Side-chain swaps in a minibinder against a Nocardioides Mrr-like protein

The target is a restriction system protein from Nocardioides containing an Mrr-like N-terminal domain, and the sequence used may be just one domain of it.

Target: MRTSAPASRPPSRVTDQAAFRPHIVRILKAEGSLETEDMLLELEMAMEDDLRERDRQPTPTGEVRWHQSARTARKEMIDAGLMAGGKPGVWELTDAGRATAY

Starting binder, 91 residues: DMDFAALADDGDYERNFRLAYEYLKDRARREFGFEFSRKLIRVAENRYSELSRLLREYSGAEARRGIFTNRLGRLIQMHDYAVRKHLRRLQ

This is the structural model for those sequences.
Amino acid sequence: MRTSAPASRPPSRVTDQAAFRPHIVRILKAEGSLETEDMLLELEMAMEDDLRERDRQPTPTGEVRWHQSARTARKEMIDAGLMAGGKPGVWELTDAGRATAY
Amino acid sequence: DMDFAALADDGDYERNFRLAYEYLKDRARREFGFEFSRKLIRVAENRYSELSRLLREYSGAEARRGIFTNRLGRLIQMHDYAVRKHLRRLQ
Repeated sequence: MRTSAPASRPPSRVTDQAAFRPHIVRILKAEGSLETEDMLLELEMAMEDDLRERDRQPTPTGEVRWHQSARTARKEMIDAGLMAGGKPGVWELTDAGRATAY
Repeated sequence: DMDFAALADDGDYERNFRLAYEYLKDRARREFGFEFSRKLIRVAENRYSELSRLLREYSGAEARRGIFTNRLGRLIQMHDYAVRKHLRRLQ
């Protein structure tokens, strides 16, 4: 009797890139600036209890999905004037970013 | 000192990952006075679980070796950064 198409399961939850912003601000206030490798290590430790299974899965290119989410958060913060965008691979807040309360 | 490259040679990657972790933890304490935080321990445990899952997904020897060496490299990077940060804060 059951010939229906497979029921669509709700997608596994992915941490929205906006959840990274408070951590990025806090970490960079404490550290000044960080290269991407060190920033991702800081975020991993800060968010380990918040990241979900799908966040930890590789993308087709092999990069961990939450790494892409963190880079998206960086781009959004640069576009919003909260992070400096002039040094590739370096994460640094602007004065506006330092004024942000999280 | 542990020969991390040699850990990829015998194929017992889950055991070898644990051996590397314990060595790094002991070295951090002995040589740098750094006890792993609860957060760092949890991250390492989760990296072990990820390794175990990936090894069940891939059966080819070359793929499994690459998975192991990649994950071990990340564990070492995390340890080295945590130690550098600890030493920086003592200054």

The site is largely acidic. Along one target helix, E37, D38, E42, E44 and E48 surround the hydrophobic L41 and M45, with the target's E31, L34 and D49 nearby and its Q57 to G62 loop to one side. The binder meets this surface with helices 3 and 4. The structures and effects described here all come from computation and remain unverified by measurement. Each trial is made on the best design so far, the baseline, and compared with it.

Trial 1. For the K39I variant, predicted binding deteriorates. Binder K39, on helix 3, rests against target M45 and forms a salt bridge with target D49. Isoleucine offers hydrocarbon for the methionine but lacks lysine's reach and charge, which may be the cost. The variant cannot be placed reliably on the target, so its own contacts are unknown.

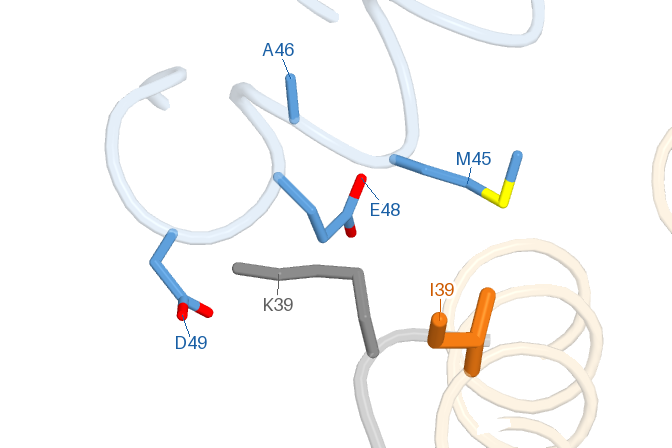
K39I overlaid on the earlier pose near target M45 and D49, with the old side chain gray, the new one orange and target residues blue. Each close-up shows one of several predicted models, with close polar atoms joined by dashes; the description keeps to bonds found in a majority of the models.

Trial 2. In terms of modelled binding, K39Y/E50Q/Y81I is a large step backward. Binder Y81, on helix 4, lies across target D38, L41, E42 and M45 and hydrogen-bonds to E42, whereas binder E50 only grazes target R56. The swaps remove that ring and its hydroxyl along with the charge of binder K39. No dependable pose emerges, and the blame cannot be divided.

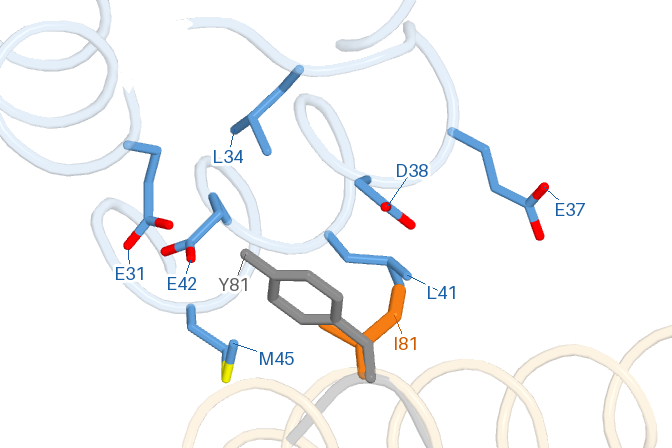
Y81I overlaid on the earlier pose, with target D38, L41, E42 and M45.

Trial 3. The computed verdict on Y81K is a large loss. This isolates binder Y81, and without it the binding mode becomes uncertain. Lysine might seem a good partner for target D38 and E42, but charge apparently cannot replace a broad ring that covers target L41 while presenting a hydroxyl to E42.

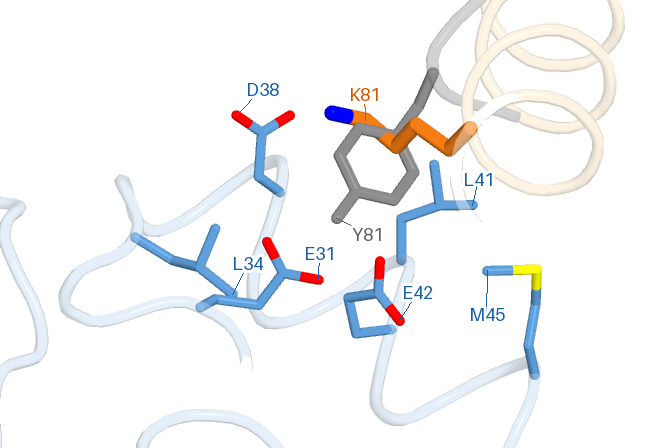
Y81K among target D38, L41, E42 and M45.

Trial 4. Set against the baseline, K39N/Y81R/R84H is predicted to bind far worse. Besides replacing the tyrosine, it puts shorter, largely neutral side chains where binder K39 and R84 pair with target D49 and D38. Arginine has a flat, hydrogen-bonding head, but that does not suffice in this company. With no trustworthy pose, any of the swaps could contribute.

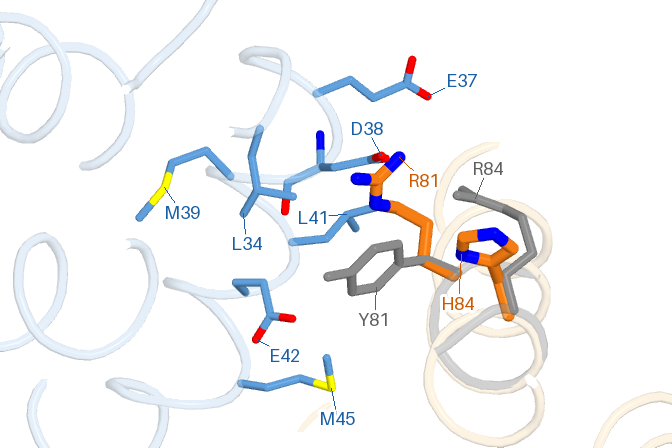
Y81R/R84H overlaid on the earlier pose, near target D38, L41 and E42.

Trial 5. According to the prediction, K39L/Y81H makes the binder far worse at holding the target. Leucine cannot keep the salt bridge to target D49. Histidine is aromatic but smaller than tyrosine, and may be unable both to cover target L41 and to reach E42. The pose is again unresolved, and the starting design remains the baseline.

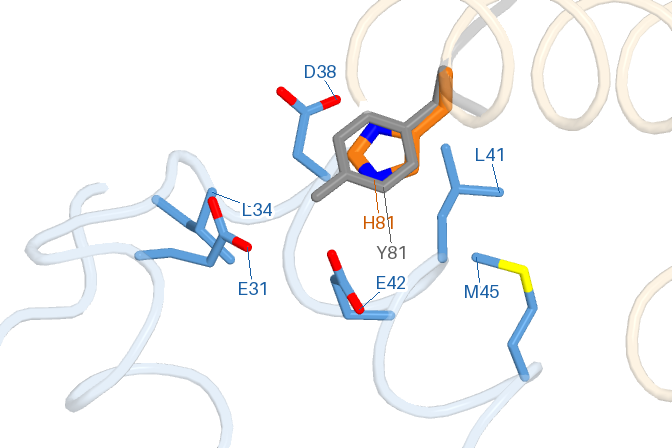
Y81H overlaid on the earlier pose, facing target D38, L41, E42 and M45.

Trial 6. S49R improves predicted binding. Neither serine nor arginine at this helix 3 position makes a lasting contact with the target. Elsewhere, binder L40 settles against target M45, while binder M78 and K85 lose their packing against target E44 and E42, respectively. Extra positive charge may suit so acidic a partner, but the contacts do not explain the gain. S49R is carried forward.

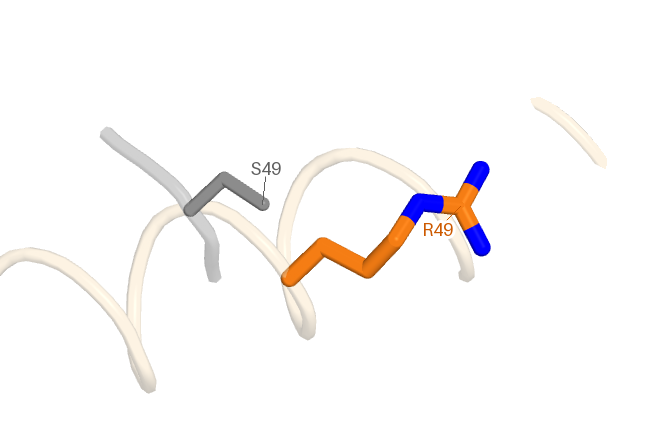
S49R, with no target residue near enough to be drawn.

Trial 7. With R47K/N70L/Q77H, binding is expected to improve. Binder K47 keeps the arginine's salt bridge to target E44. Binder L70 meets target T61, where asparagine had no steady partner, and binder R74 now lies against target G62 and hydrogen-bonds to its backbone. Binder Q77 only brushes target E37 in the baseline, whereas H77 packs against E37 and D38 and hydrogen-bonds to D38. Helix 4 thus seems better attached to both the target's helix and its loop, though no single swap can take the credit. All three join the baseline.

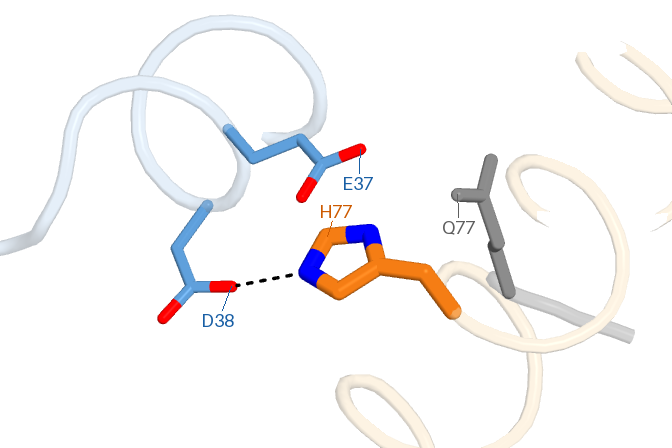
Q77H beside target E37 and D38.

Trial 8. For predicted binding, H77W/Y81N is a long step back from the baseline. Tryptophan may be too bulky for the histidine's place beside target E37 and D38. Asparagine is probably too short to span target L34, D38, L41 and E42 as the tyrosine now does. The variant finds no convincing pose, and given Y81K, losing the tyrosine could be explanation enough.

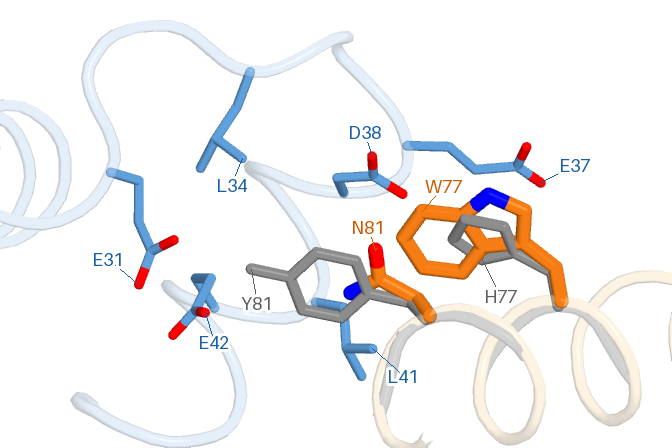
H77W/Y81N overlaid on the earlier pose, with target L34, E37, D38, L41 and E42.

Trial 9. For E50D/R74A, the modelled verdict is neutral. Binder E50 packs against target P58 but sits near the like charge of target E44; the shorter aspartate does neither and just skims target R56. Alanine gives up the hold on target G62. Binder R53 also loses its salt bridge to target E53, and binder L54 leaves target T59 and P60. In return, binder N46 and H77 gain packing against target R56 and L41, respectively. That packing and the reduced repulsion may offset the losses. Neither swap is kept.

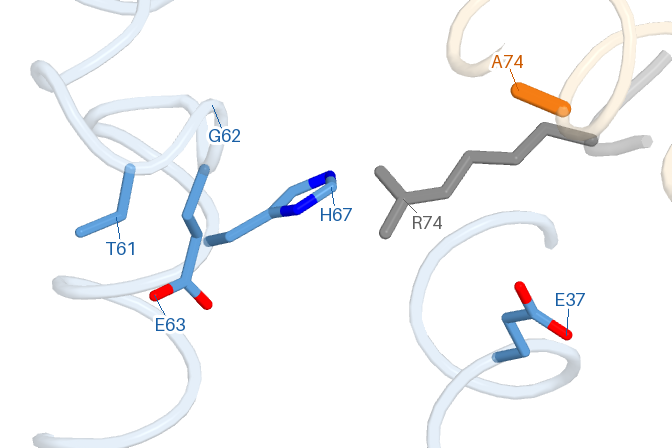
R74A near target T61, G62, E63 and H67.

Trial 10. Compared with the baseline, L40E/R71Y is predicted to bind better. The local contacts do not say why: binder E40 scarcely reaches target M45, which leucine packed against, and binder Y71 trades a hydrogen bond to the target's T59 backbone for a glancing touch on P58. The benefit may come from a reseating of the helices. Binder V43 moves off target M45 and, along with binder H77, onto target L41, while binder K39 gains a hydrogen bond to the target's M45 backbone. Binder K39 and R42 lose their salt bridges to target D49, so those appear dispensable here. Both swaps are carried forward.

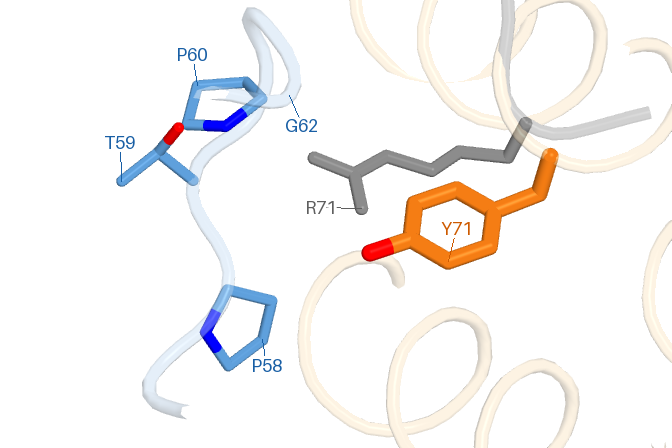
R71Y beside target P58, T59, P60 and G62.

Trial 11. For the Y81A variant, computed binding deteriorates sharply. Alanine only just reaches target L41, giving up the packing across L34, D38, L41 and E42 and the hydrogen bond to E42. Binder K85 also loses its salt bridge to target E31, and binder K39 its bond to the target's M45 backbone. Since alanine adds neither bulk nor charge, the likeliest cause is the absence of the tyrosine itself.

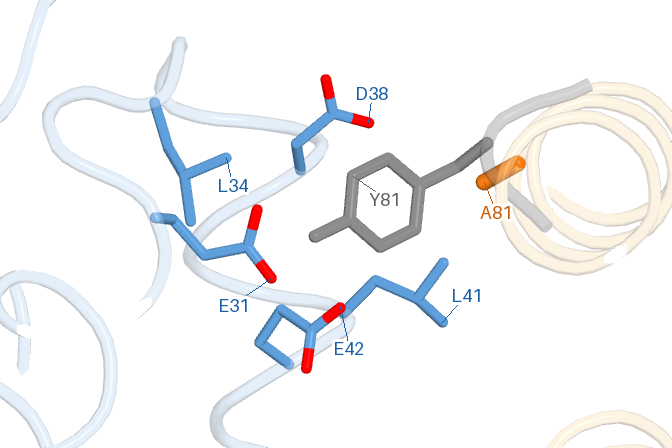
Y81A opposite target L34, D38, L41 and E42.

Trial 12. In modelled binding, Y71L/H77D/M78Q is a major setback. Binder H77 and M78 both pack against target L41, which their replacements hardly touch, and binder V43 leaves it too. Aspartate also forfeits the hydrogen bond to target D38 and brings negative charge to an acidic patch. Binder L71 loses only a faint contact with target P58, so the other two swaps are the stronger suspects, though neither is isolated.

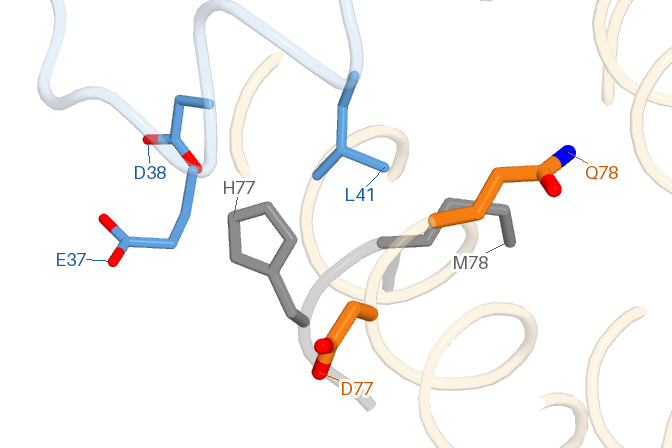
H77D/M78Q with target E37, D38 and L41.

Trial 13. The prediction is that L54F/Y71F/R84I leaves the binder much less able to hold the target. Binder L54 fits against target P58, T59 and P60. The larger phenylalanine keeps P58 but shifts to target G62, E63 and V64, and binder Y58 comes off target P60. Binder F71 has no stable contact, and I84 cannot make the arginine's salt bridge to target D38. Either the altered fit on the loop or the missing charge pair could account for the loss.

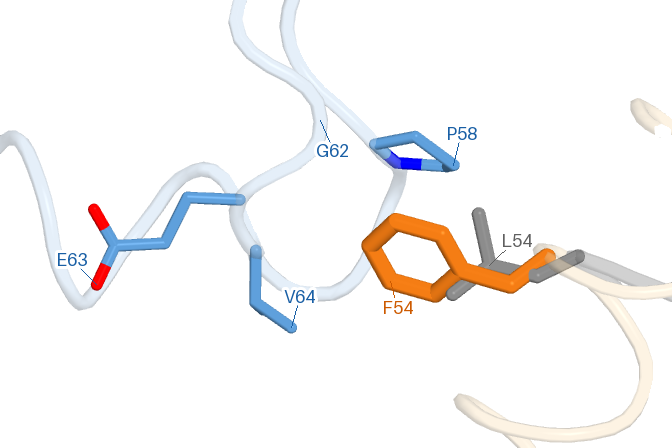
L54F with the old binder overlaid on the new pose, near target P58, G62, E63 and V64.

Trial 14. L70N/H77N weakens predicted binding. Binder L70 lightly skirts target T59 through G62, while the restored asparagine grazes only G62. Binder N77 packs against and hydrogen-bonds to target E37, but lacks the histidine's contacts with target D38 and L41. Binder N46 also loses its hydrogen bond to target E48. A bond to target E37 may be a poor exchange for what the ring provides, although binder position 70 could share the blame.

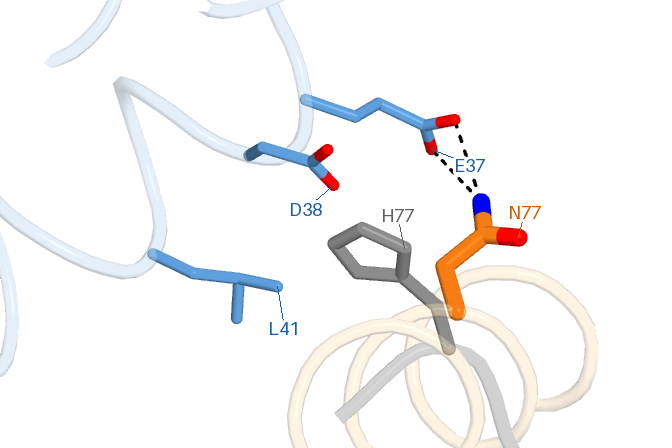
H77N next to target E37, D38 and L41.

Trial 15. On R74Q/R88H, the computed verdict is a heavy loss. Binder R74 holds the target's G62 backbone and binder R88 pairs with target E31; neither shorter replacement keeps a steady contact. Binder E50 and L54 also slip off target P58 and T59. Because R74A was tolerated alongside E50D, suspicion leans toward R88H, but that earlier trial had a different baseline and different side chains.

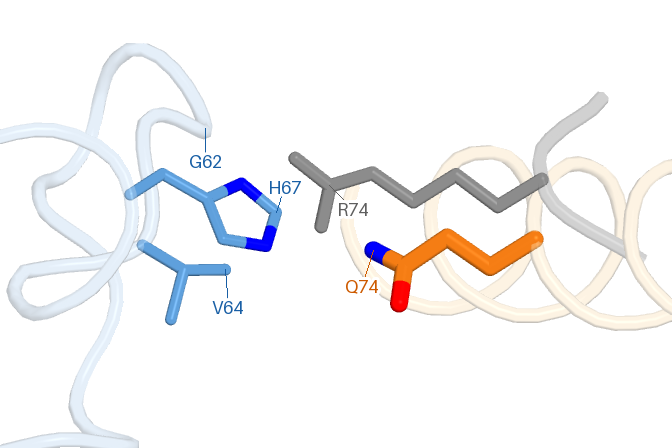
R74Q near target G62, V64 and H67.

Trial 16. Judged against the baseline, K47L/L70E is predicted to bind worse. Leucine drops the salt bridge to target E44, and glutamate loses the light contact with the target's T59 to G62 stretch. Binder E50 and L54 both come away from target P58. Each swap also makes the binder more negative, which plausibly counts against it at this site.

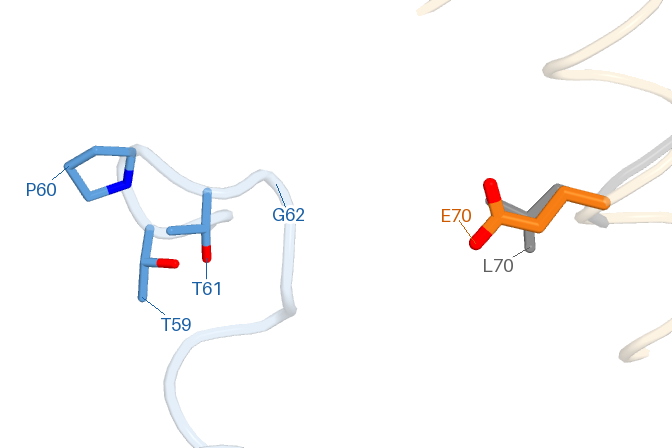
L70E alongside target T59, P60, T61 and G62.

The best design is therefore the one from trial 10, carrying L40E/R47K/S49R/N70L/R71Y/Q77H. It is predicted to bind far better than the start, and its interface is modelled with confidence.

Final binder: DMDFAALADDGDYERNFRLAYEYLKDRARREFGFEFSRKEIRVAENKYRELSRLLREYSGAEARRGIFTLYLGRLIHMHDYAVRKHLRRLQ

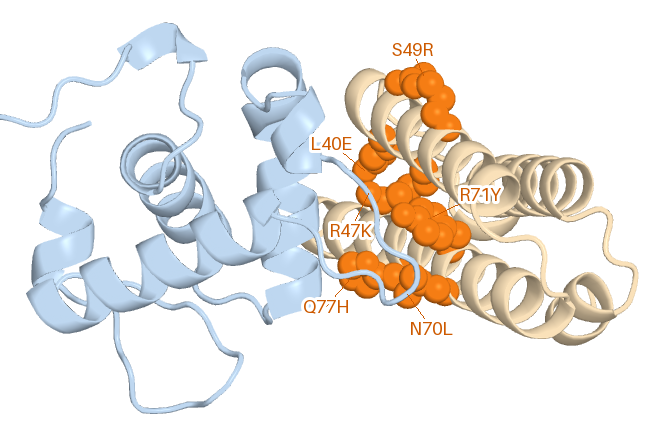
The whole final complex, with the target pale blue, the binder pale orange and side chains that differ from the start as orange spheres.

The predictions favor a binder that covers target L41 and meets the surrounding acids with hydrogen-bond donors and positive charge. The clearest preference is tyrosine at binder position 81, its ring spread over the target surface and its hydroxyl at target E42. Binder V43, M78 and H77 complete the cover of target L41, with the histidine also bonding to target D38.

Around that core, the favored design has long basic side chains: binder K39 at target M45, K47 at target E44, R84 at target D38, K85 at target E31 and E42, and R88 at target E31. Binder N46 adds a hydrogen bond to target E48. The target's P58 to G62 stretch takes nonpolar packing from binder L54, Y58 and I67, flanked by binder R53 and R74. Among these interface positions, only 39 and 81 were changed alone, so the other preferences are less certain.

The predictions argue most strongly against replacing binder Y81. They also disfavor combinations that remove the binder's basic residues at 47, 84 or 88, put acids at 70 or 77, or enlarge L54. Charge alone is an incomplete guide, since L40E/R71Y makes the binder more negative and still improves modelled binding, so what a side chain faces seems to matter more than the net charge.